Substitution analysis of a minibinder against a DUF2281 protein

The target was a DUF2281 domain-containing protein from Cyanophyceae.

Target sequence: MIKELDVVTLTRDIKAHGLAKGSCGAVVHCYSDGKGFEVEFTDELGESSNVLTLERADIQLERTIIEAQVIELLNYLPEDLLAEVRDFAEFLKQKQQQKAG

Starting binder sequence: SDNLTPREEWELVRKEAYEDAYELAEDYYENLAEDDGEDSEEAQRRRRIRTEAAAERMVEANFYLIFLSHRAKRRIERRRAAQ

The predicted pose of the binder on its target:
């Protein structure tokens, strides 16, 4: 379920605002019907931004994209490299647990 | 914060992101050094150089998303403060 502060990507171009498929935005408001979202996009230096009203079909969670990309990469790794990925992920998990306290 | 230009805000957020990335990279390479047992001055220098380079790469790869999230949080906070 998409919520405020989630990072999302566009599933299609929005040429009226110069945004391409895959552009990242952050959710700043979720409408009560659960079908509409206000999403903020910024330029590289943060000097301008657009807040667009988008539908669920227009956006996809960035986490989901990253997860799919990781899984695809894992399928091509030999066992010794896969073990190295596991070890690094465990390191990151431990680091996050220390930060969360 | 209220008086920062967009460029000053960008630079502040980038500095904080670098500090976070540096801490993460430092912890990672220190963990590897403990397994290795080597602690010469040259090894420490190599580890520091690798830490700095890794932190810079991590910021370069992720900063747009970090800054985007920062701006979104501020927008939400301003909206709630106005209510």
């Amino acid at each position: 379920m998409i919520k405020e502060l989630d990072v999302v990507t566009l599933t299609r171009d929005i040429k009226a605002h110069g945004l391409a498929k895959g552009s990242c935005g952050a959710v700043v408001h979720c409408y009560s019907d659960g079908k509409g979202f206000e999403v903020e996009f910024t330029d590289e230096l943060g000097e301008s931004s657009n807040v667009l009203t988008l539908e669920r079909a227009d956006i996809q969670l960035e986490r989901t994209i990253i997860e799919a990309q990781v899984i695809e990469l894992l399928n091509y790794l030999p066992e010794d490299l896969l073990a190295e990925v596991r070890d690094f992920a465990e390191f990151l998990k431990q680091k996050q647990q220390q930060k969360a306290g | 914060s209220d008086n920062l230009t967009p460029r000053e805000e960008w630079e502040l957020v980038r500095k904080e992101a670098y500090e976070d990335a540096y801490e993460l990279a430092e912890d990672y390479y220190e963990n590897l050094a403990e397994d290795d047992g080597e602690d010469s001055e040259e090894a420490q220098r190599r580890r520091r150089i690798r830490t700095e380079a890794a932190a810079e790469r991590m910021v370069e790869a992720n900063f747009y998303l970090i800054f985007l999230s920062h701006r979104a949080k501020r927008r939400i906070e301003r909206r709630r403060a106005a209510q």

All structures were predicted, and each effect was derived by comparing computed interfaces rather than by measurement.

The first design was Y64W+L68Y+K73M, in the binder's second helix. Tyr64 had hydrogen-bonded to the backbone of target Thr42, Leu68 had covered target Cys24, Gly25, Ala26 and Phe41, and Lys73 had touched target Leu5. The variant was predicted to grip the target far more loosely than the starting binder. It had no reliable placement, possibly because the larger rings crowded the interface.

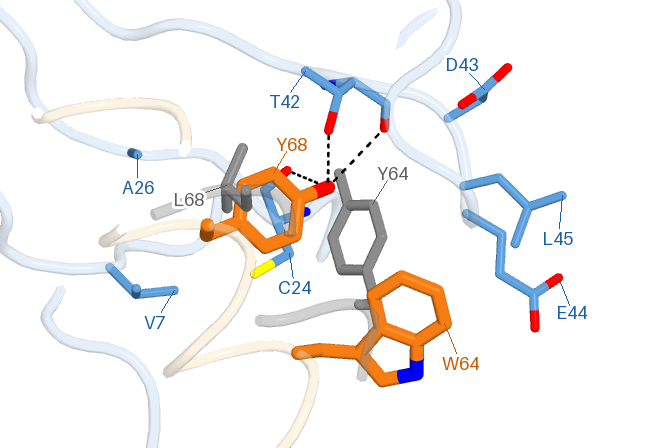
L68Y and Y64W near target Cys24, Ala26 and Thr42, with old side chains gray, new ones orange and target residues blue. Throughout, dashed lines are the polar contacts of just the one model drawn; the text counts only contacts that most of the models share.

In P6H+D27I+S69Y, Pro6 had rested against target Glu47, Asp27 had formed a salt bridge with target Lys95, and Ser69 had grazed target Leu5 and Val7. The combination was a predicted setback for binding. Its contacts were uncertain, but losing the charge pair may have contributed.

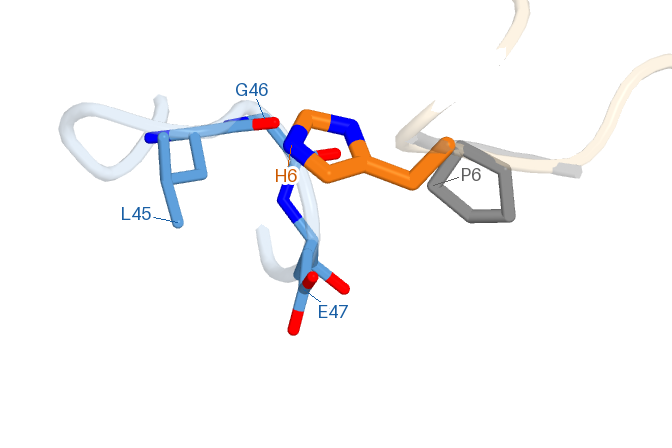
P6H overlaid on the earlier pose, near target Leu45 and Glu47.

S69I alone replaced the small polar residue bordering target Leu5 and Val7. The computed outcome was a loss of engagement. No dependable pose emerged to explain why isoleucine fared poorly beside these nonpolar residues.

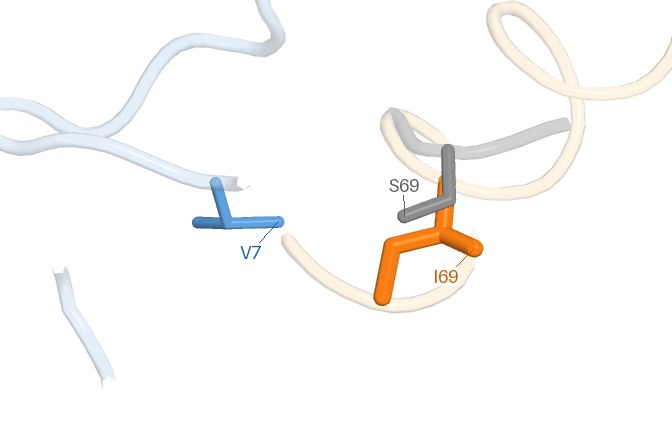
S69I overlaid on the earlier pose, beside target Val7.

Y64L+R71E+R75K altered Tyr64 and Arg71, which had hydrogen-bonded to the target backbone at Thr42 and Gly46, respectively. Arg75 had lain against target Val28 and Val51 while bonding to Glu40 and Ser49. The variant was modelled as a severely compromised binder. Its placement was unresolved; lost hydrogen bonds and a new negative charge near target Glu40 were plausible causes.

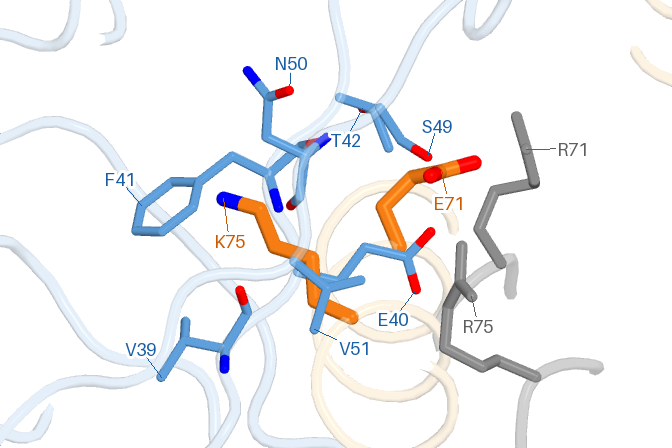
R75K and R71E overlaid on the earlier pose, near target Glu40, Thr42 and Ser49.

In Y28F+R79A, Tyr28 of the binder's first helix had packed against target Phe88 and Phe91, and Arg79 had paired with target Glu38. Predicted affinity fell sharply. Without a trustworthy pose, removal of either the hydroxyl or the salt bridge remained a possible explanation.

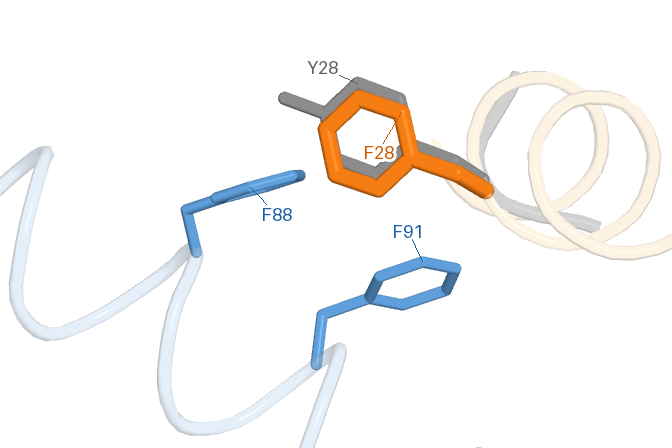
Y28F overlaid on the earlier pose, beside target Phe88 and Phe91.

L68I+R75D+I76M changed Leu68 over target Gly25, Arg75 opposite target Glu40, and Ile76 against target Glu4, Leu5 and Val28. Binding was predicted to be greatly impaired. The new contacts were unclear, although aspartate would probably repel the glutamate that arginine had attracted.

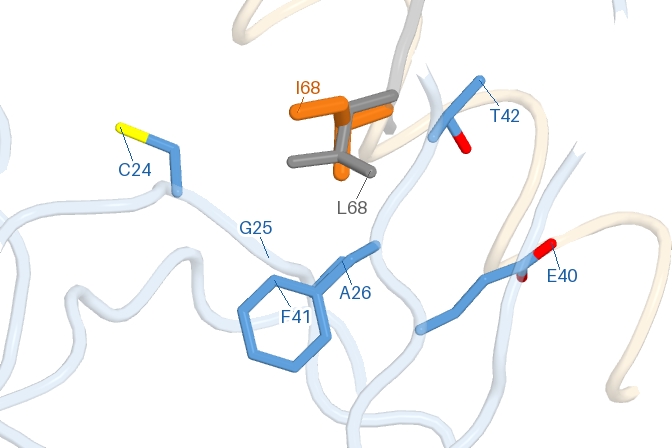
L68I near target Cys24, Gly25 and Ala26.

D27Y+Y28H replaced the binder's partner for target Lys95 and its ring against target Phe88 and Phe91. The expected grip was looser than that of the starting binder. The model did not settle on a pose, but a lost salt bridge and a smaller, more polar ring could both have mattered.

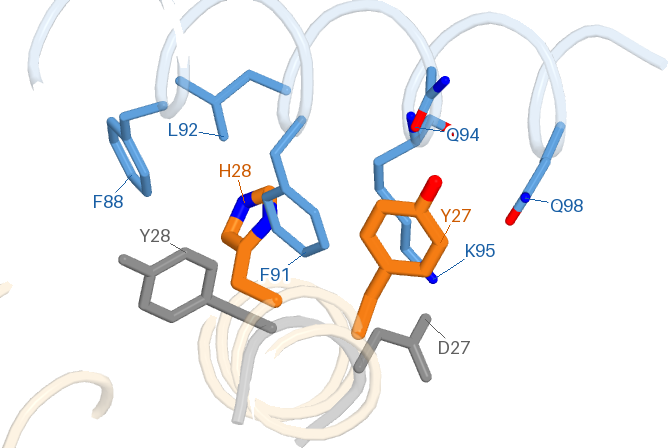
Y28H and D27Y overlaid on the earlier pose, near target Phe88, Phe91 and Lys95.

In D20T+R79H, Asp20 had only brushed target Lys99, whereas Arg79 had bridged to target Glu38. The pair was a large setback for predicted binding. Placement was again uncertain; histidine, shorter and mostly uncharged, may have been unable to maintain the bridge.

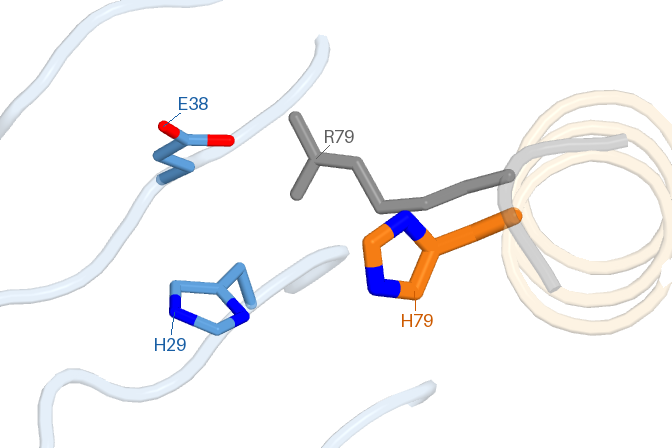
R79H overlaid on the earlier pose, near target His29 and Glu38.

L68I alone exchanged the leucine covering target Cys24, Gly25, Ala26 and Phe41 for its beta-branched isomer. Computed engagement improved, and this became the best design so far. Ile68 packed only against target Gly25, and binder Arg75 lost its hydrogen bond to target Ser49, so the contacts did not explain the gain.

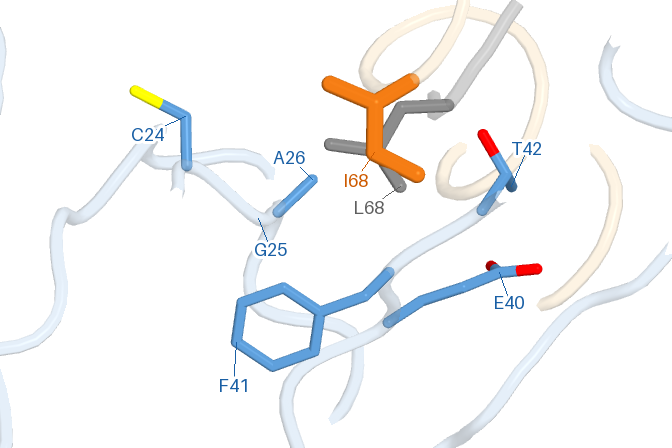
L68I near target Cys24, Gly25, Ala26 and Phe41.

With Ile68 retained, L24V+F67N+R75F altered Leu24 against target Phe91 and Leu92, Phe67 against target Gly46, and Arg75 at target Glu40. In the prediction, the variant behaved as a much poorer binder. It could not be placed reliably, perhaps because it gave up both a salt bridge and nonpolar surface at positions 24 and 67.

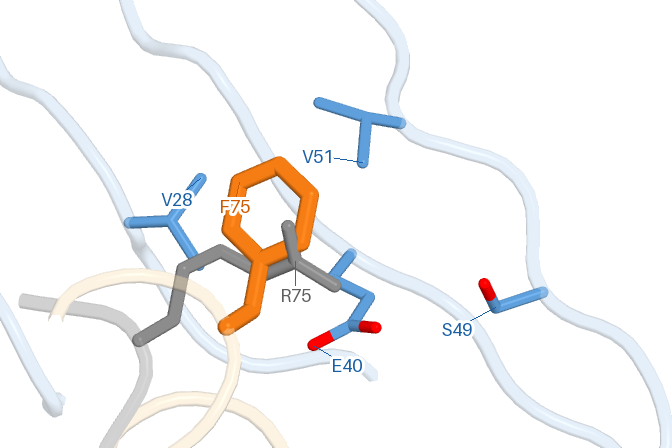
R75F near target Val28, Glu40 and Val51.

R75M+I76N+R80N replaced the arginines paired with target Glu40 and Glu4, along with the isoleucine contacting target Leu5 and Val28. The result was a large loss in computed affinity. No clear pose was obtained, but neutral side chains presumably suited the glutamates less well, and asparagine was an unlikely match for the nonpolar patch.

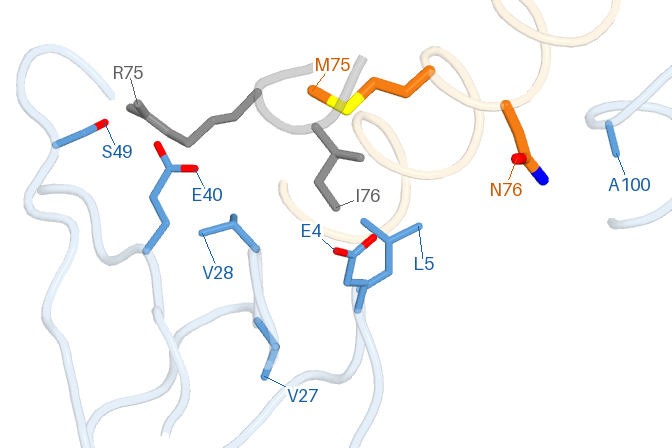
R75M and I76N overlaid on the earlier pose, near target Leu5, Val28 and Glu40.

R71M removed the arginine that had hydrogen-bonded to the backbone of target Gly46. Predicted binding was roughly preserved, and the substitution was not kept. Met71 lightly touched target Glu40 and Thr42, while the backbone of binder Ala72 gained a hydrogen bond to Glu40 that may have offset the loss.

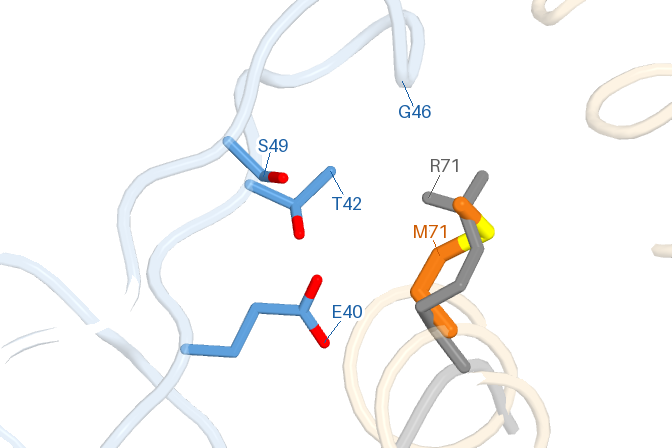
R71M near target Glu40, Thr42 and Gly46.

In D20Y+F67N+R75Y, Asp20 had by now formed a salt bridge with target Lys99, Phe67 had lain on target Gly46, and Arg75 had paired with target Glu40. The modelled grip was far looser than that of the best design so far. The arrangement was uncertain, with the removal of two charge pairs a likely contributor.

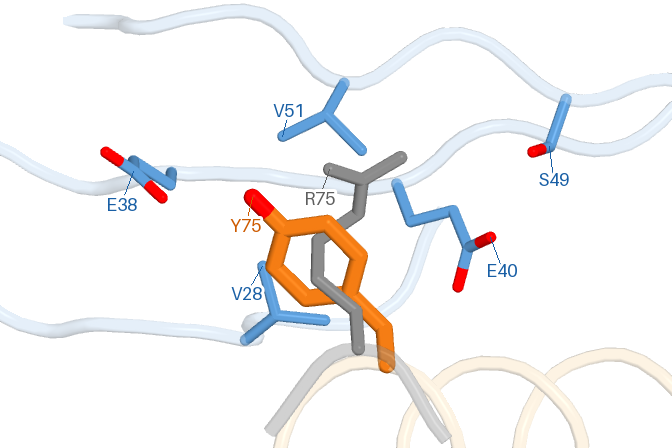
R75Y near target Val28, Glu40 and Ser49.

Y64H+F67L+I68L changed Tyr64 at target Cys24 and Thr42, Phe67 at target Gly46, and Ile68 at target Gly25. The set was approximately neutral for predicted binding and was not carried forward. His64 met target Thr42 and Asp43, Leu67 scarcely reached Gly46, and Leu68 spread across target residues 24–26 and 40–42. Binder Arg71 gained a hydrogen bond to target Thr42, as did Arg79 to target Val28 and His29, so gains and losses may have balanced.

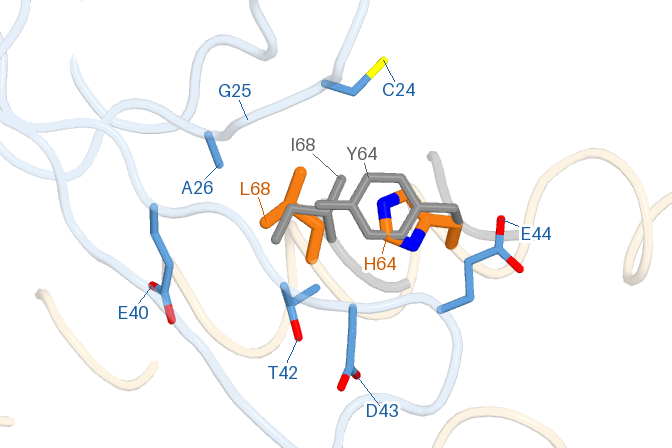
I68L and Y64H near target Gly25, Thr42 and Asp43.

In N31Q+L65R, Asn31 had made no consistent contact, and Leu65 had rested against target Cys24. Computed engagement improved, and both substitutions joined Ile68 in the best design so far. Arg65 lay against target Val7 and formed a salt bridge with Glu62, whereas Gln31 only skimmed target Phe91. The new charge pair may have helped, although the substitutions were not separated and binder Asp20 lost its bridge to target Lys99.

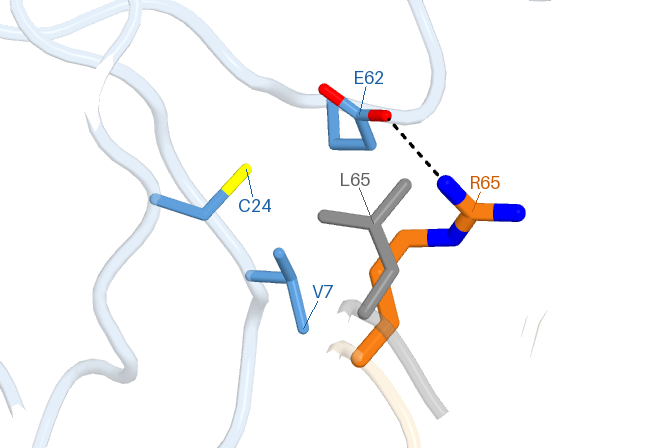
L65R near target Val7, Cys24 and Glu62.

In D35R+I68L+S69I, Asp35 had lacked a steady partner, Ile68 had contacted target Val7, Cys24 and Gly25, and Ser69 had grazed target Leu5, Val7 and Ala26. The variant was modelled as an improved binder, and all three substitutions were kept. Arg35 formed a salt bridge with target Glu84, Leu68 covered target Cys24 and Gly25, and Ile69 met target Val7. Binder Tyr64 moved its hydrogen bond from target Thr42 to Glu62, and Asp27 gained contact with target Phe91. Because S69I alone had been unfavorable and isoleucine had outperformed leucine at position 68, either the new bridge may have outweighed their costs or the altered surroundings may have changed their effects.

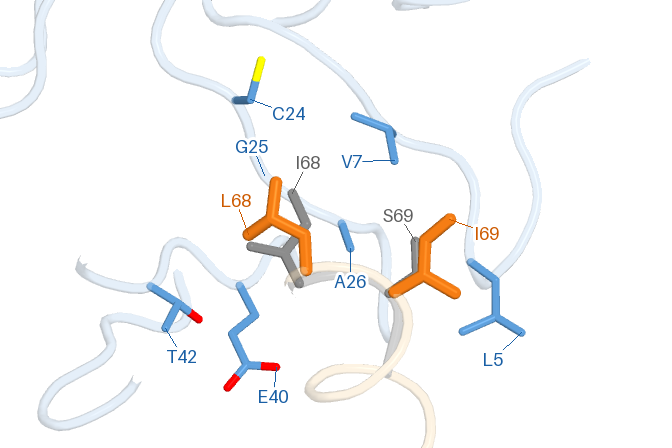
I68L and S69I near target Val7, Cys24 and Gly25.

Y28T replaced the binder's aromatic ring against target Phe88 and Phe91 with a short, branched side chain. Predicted affinity dropped steeply. Thr28 reached only Phe88, and although binder Gln31 now packed against Phe91, Asp27 no longer did. Binder Tyr64 also switched back from target Glu62 to Thr42. Threonine was probably too small to span both phenylalanines.

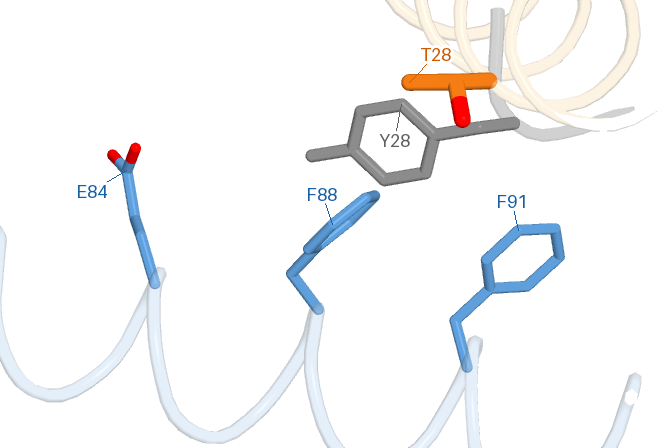
Y28T near target Glu84, Phe88 and Phe91.

The best design overall carried N31Q+D35R+L65R+S69I, with position 68 back at leucine. Its interface was modelled with confidence, and it was predicted to bind far better than the starting binder.

Final sequence: SDNLTPREEWELVRKEAYEDAYELAEDYYEQLAERDGEDSEEAQRRRRIRTEAAAERMVEANFYRIFLIHRAKRRIERRRAAQ

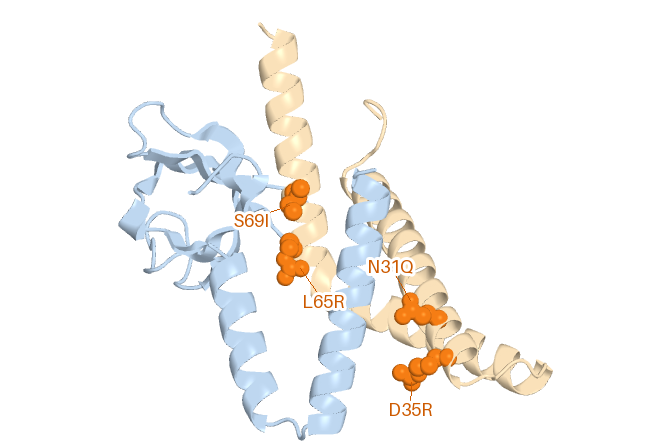
The final complex, with the target pale blue, the binder pale orange and side chains that differ from the start as orange spheres.

Overall, the predictions favored nonpolar packing bordered by complementary charges. On the binder's first helix, the clearest preference was for Tyr28 against target Phe88 and Phe91, accompanied by Leu24 on target Leu92 and Asp27 opposite target Lys95. Pro6 and Trp10 contacted the target loop from Glu44 to Glu47. On the second helix, Tyr64, Phe67, Leu68, Ile69 and Ile76 supplied the packing, with either leucine or isoleucine accommodated at position 68. Binder arginines 35, 65, 75, 79 and 80 paired with target Glu84, Glu62, Glu40, Glu38 and Glu4, respectively, whereas Arg71 could give way to methionine.

The predictions argued against a small residue at position 28 and against removing charged partners of the target's glutamates. Every design that replaced Arg75 or Arg79 was predicted to bind far worse, although each also carried other substitutions. Preferences at positions 68 and 69 were less settled and were best judged together with the surrounding residues.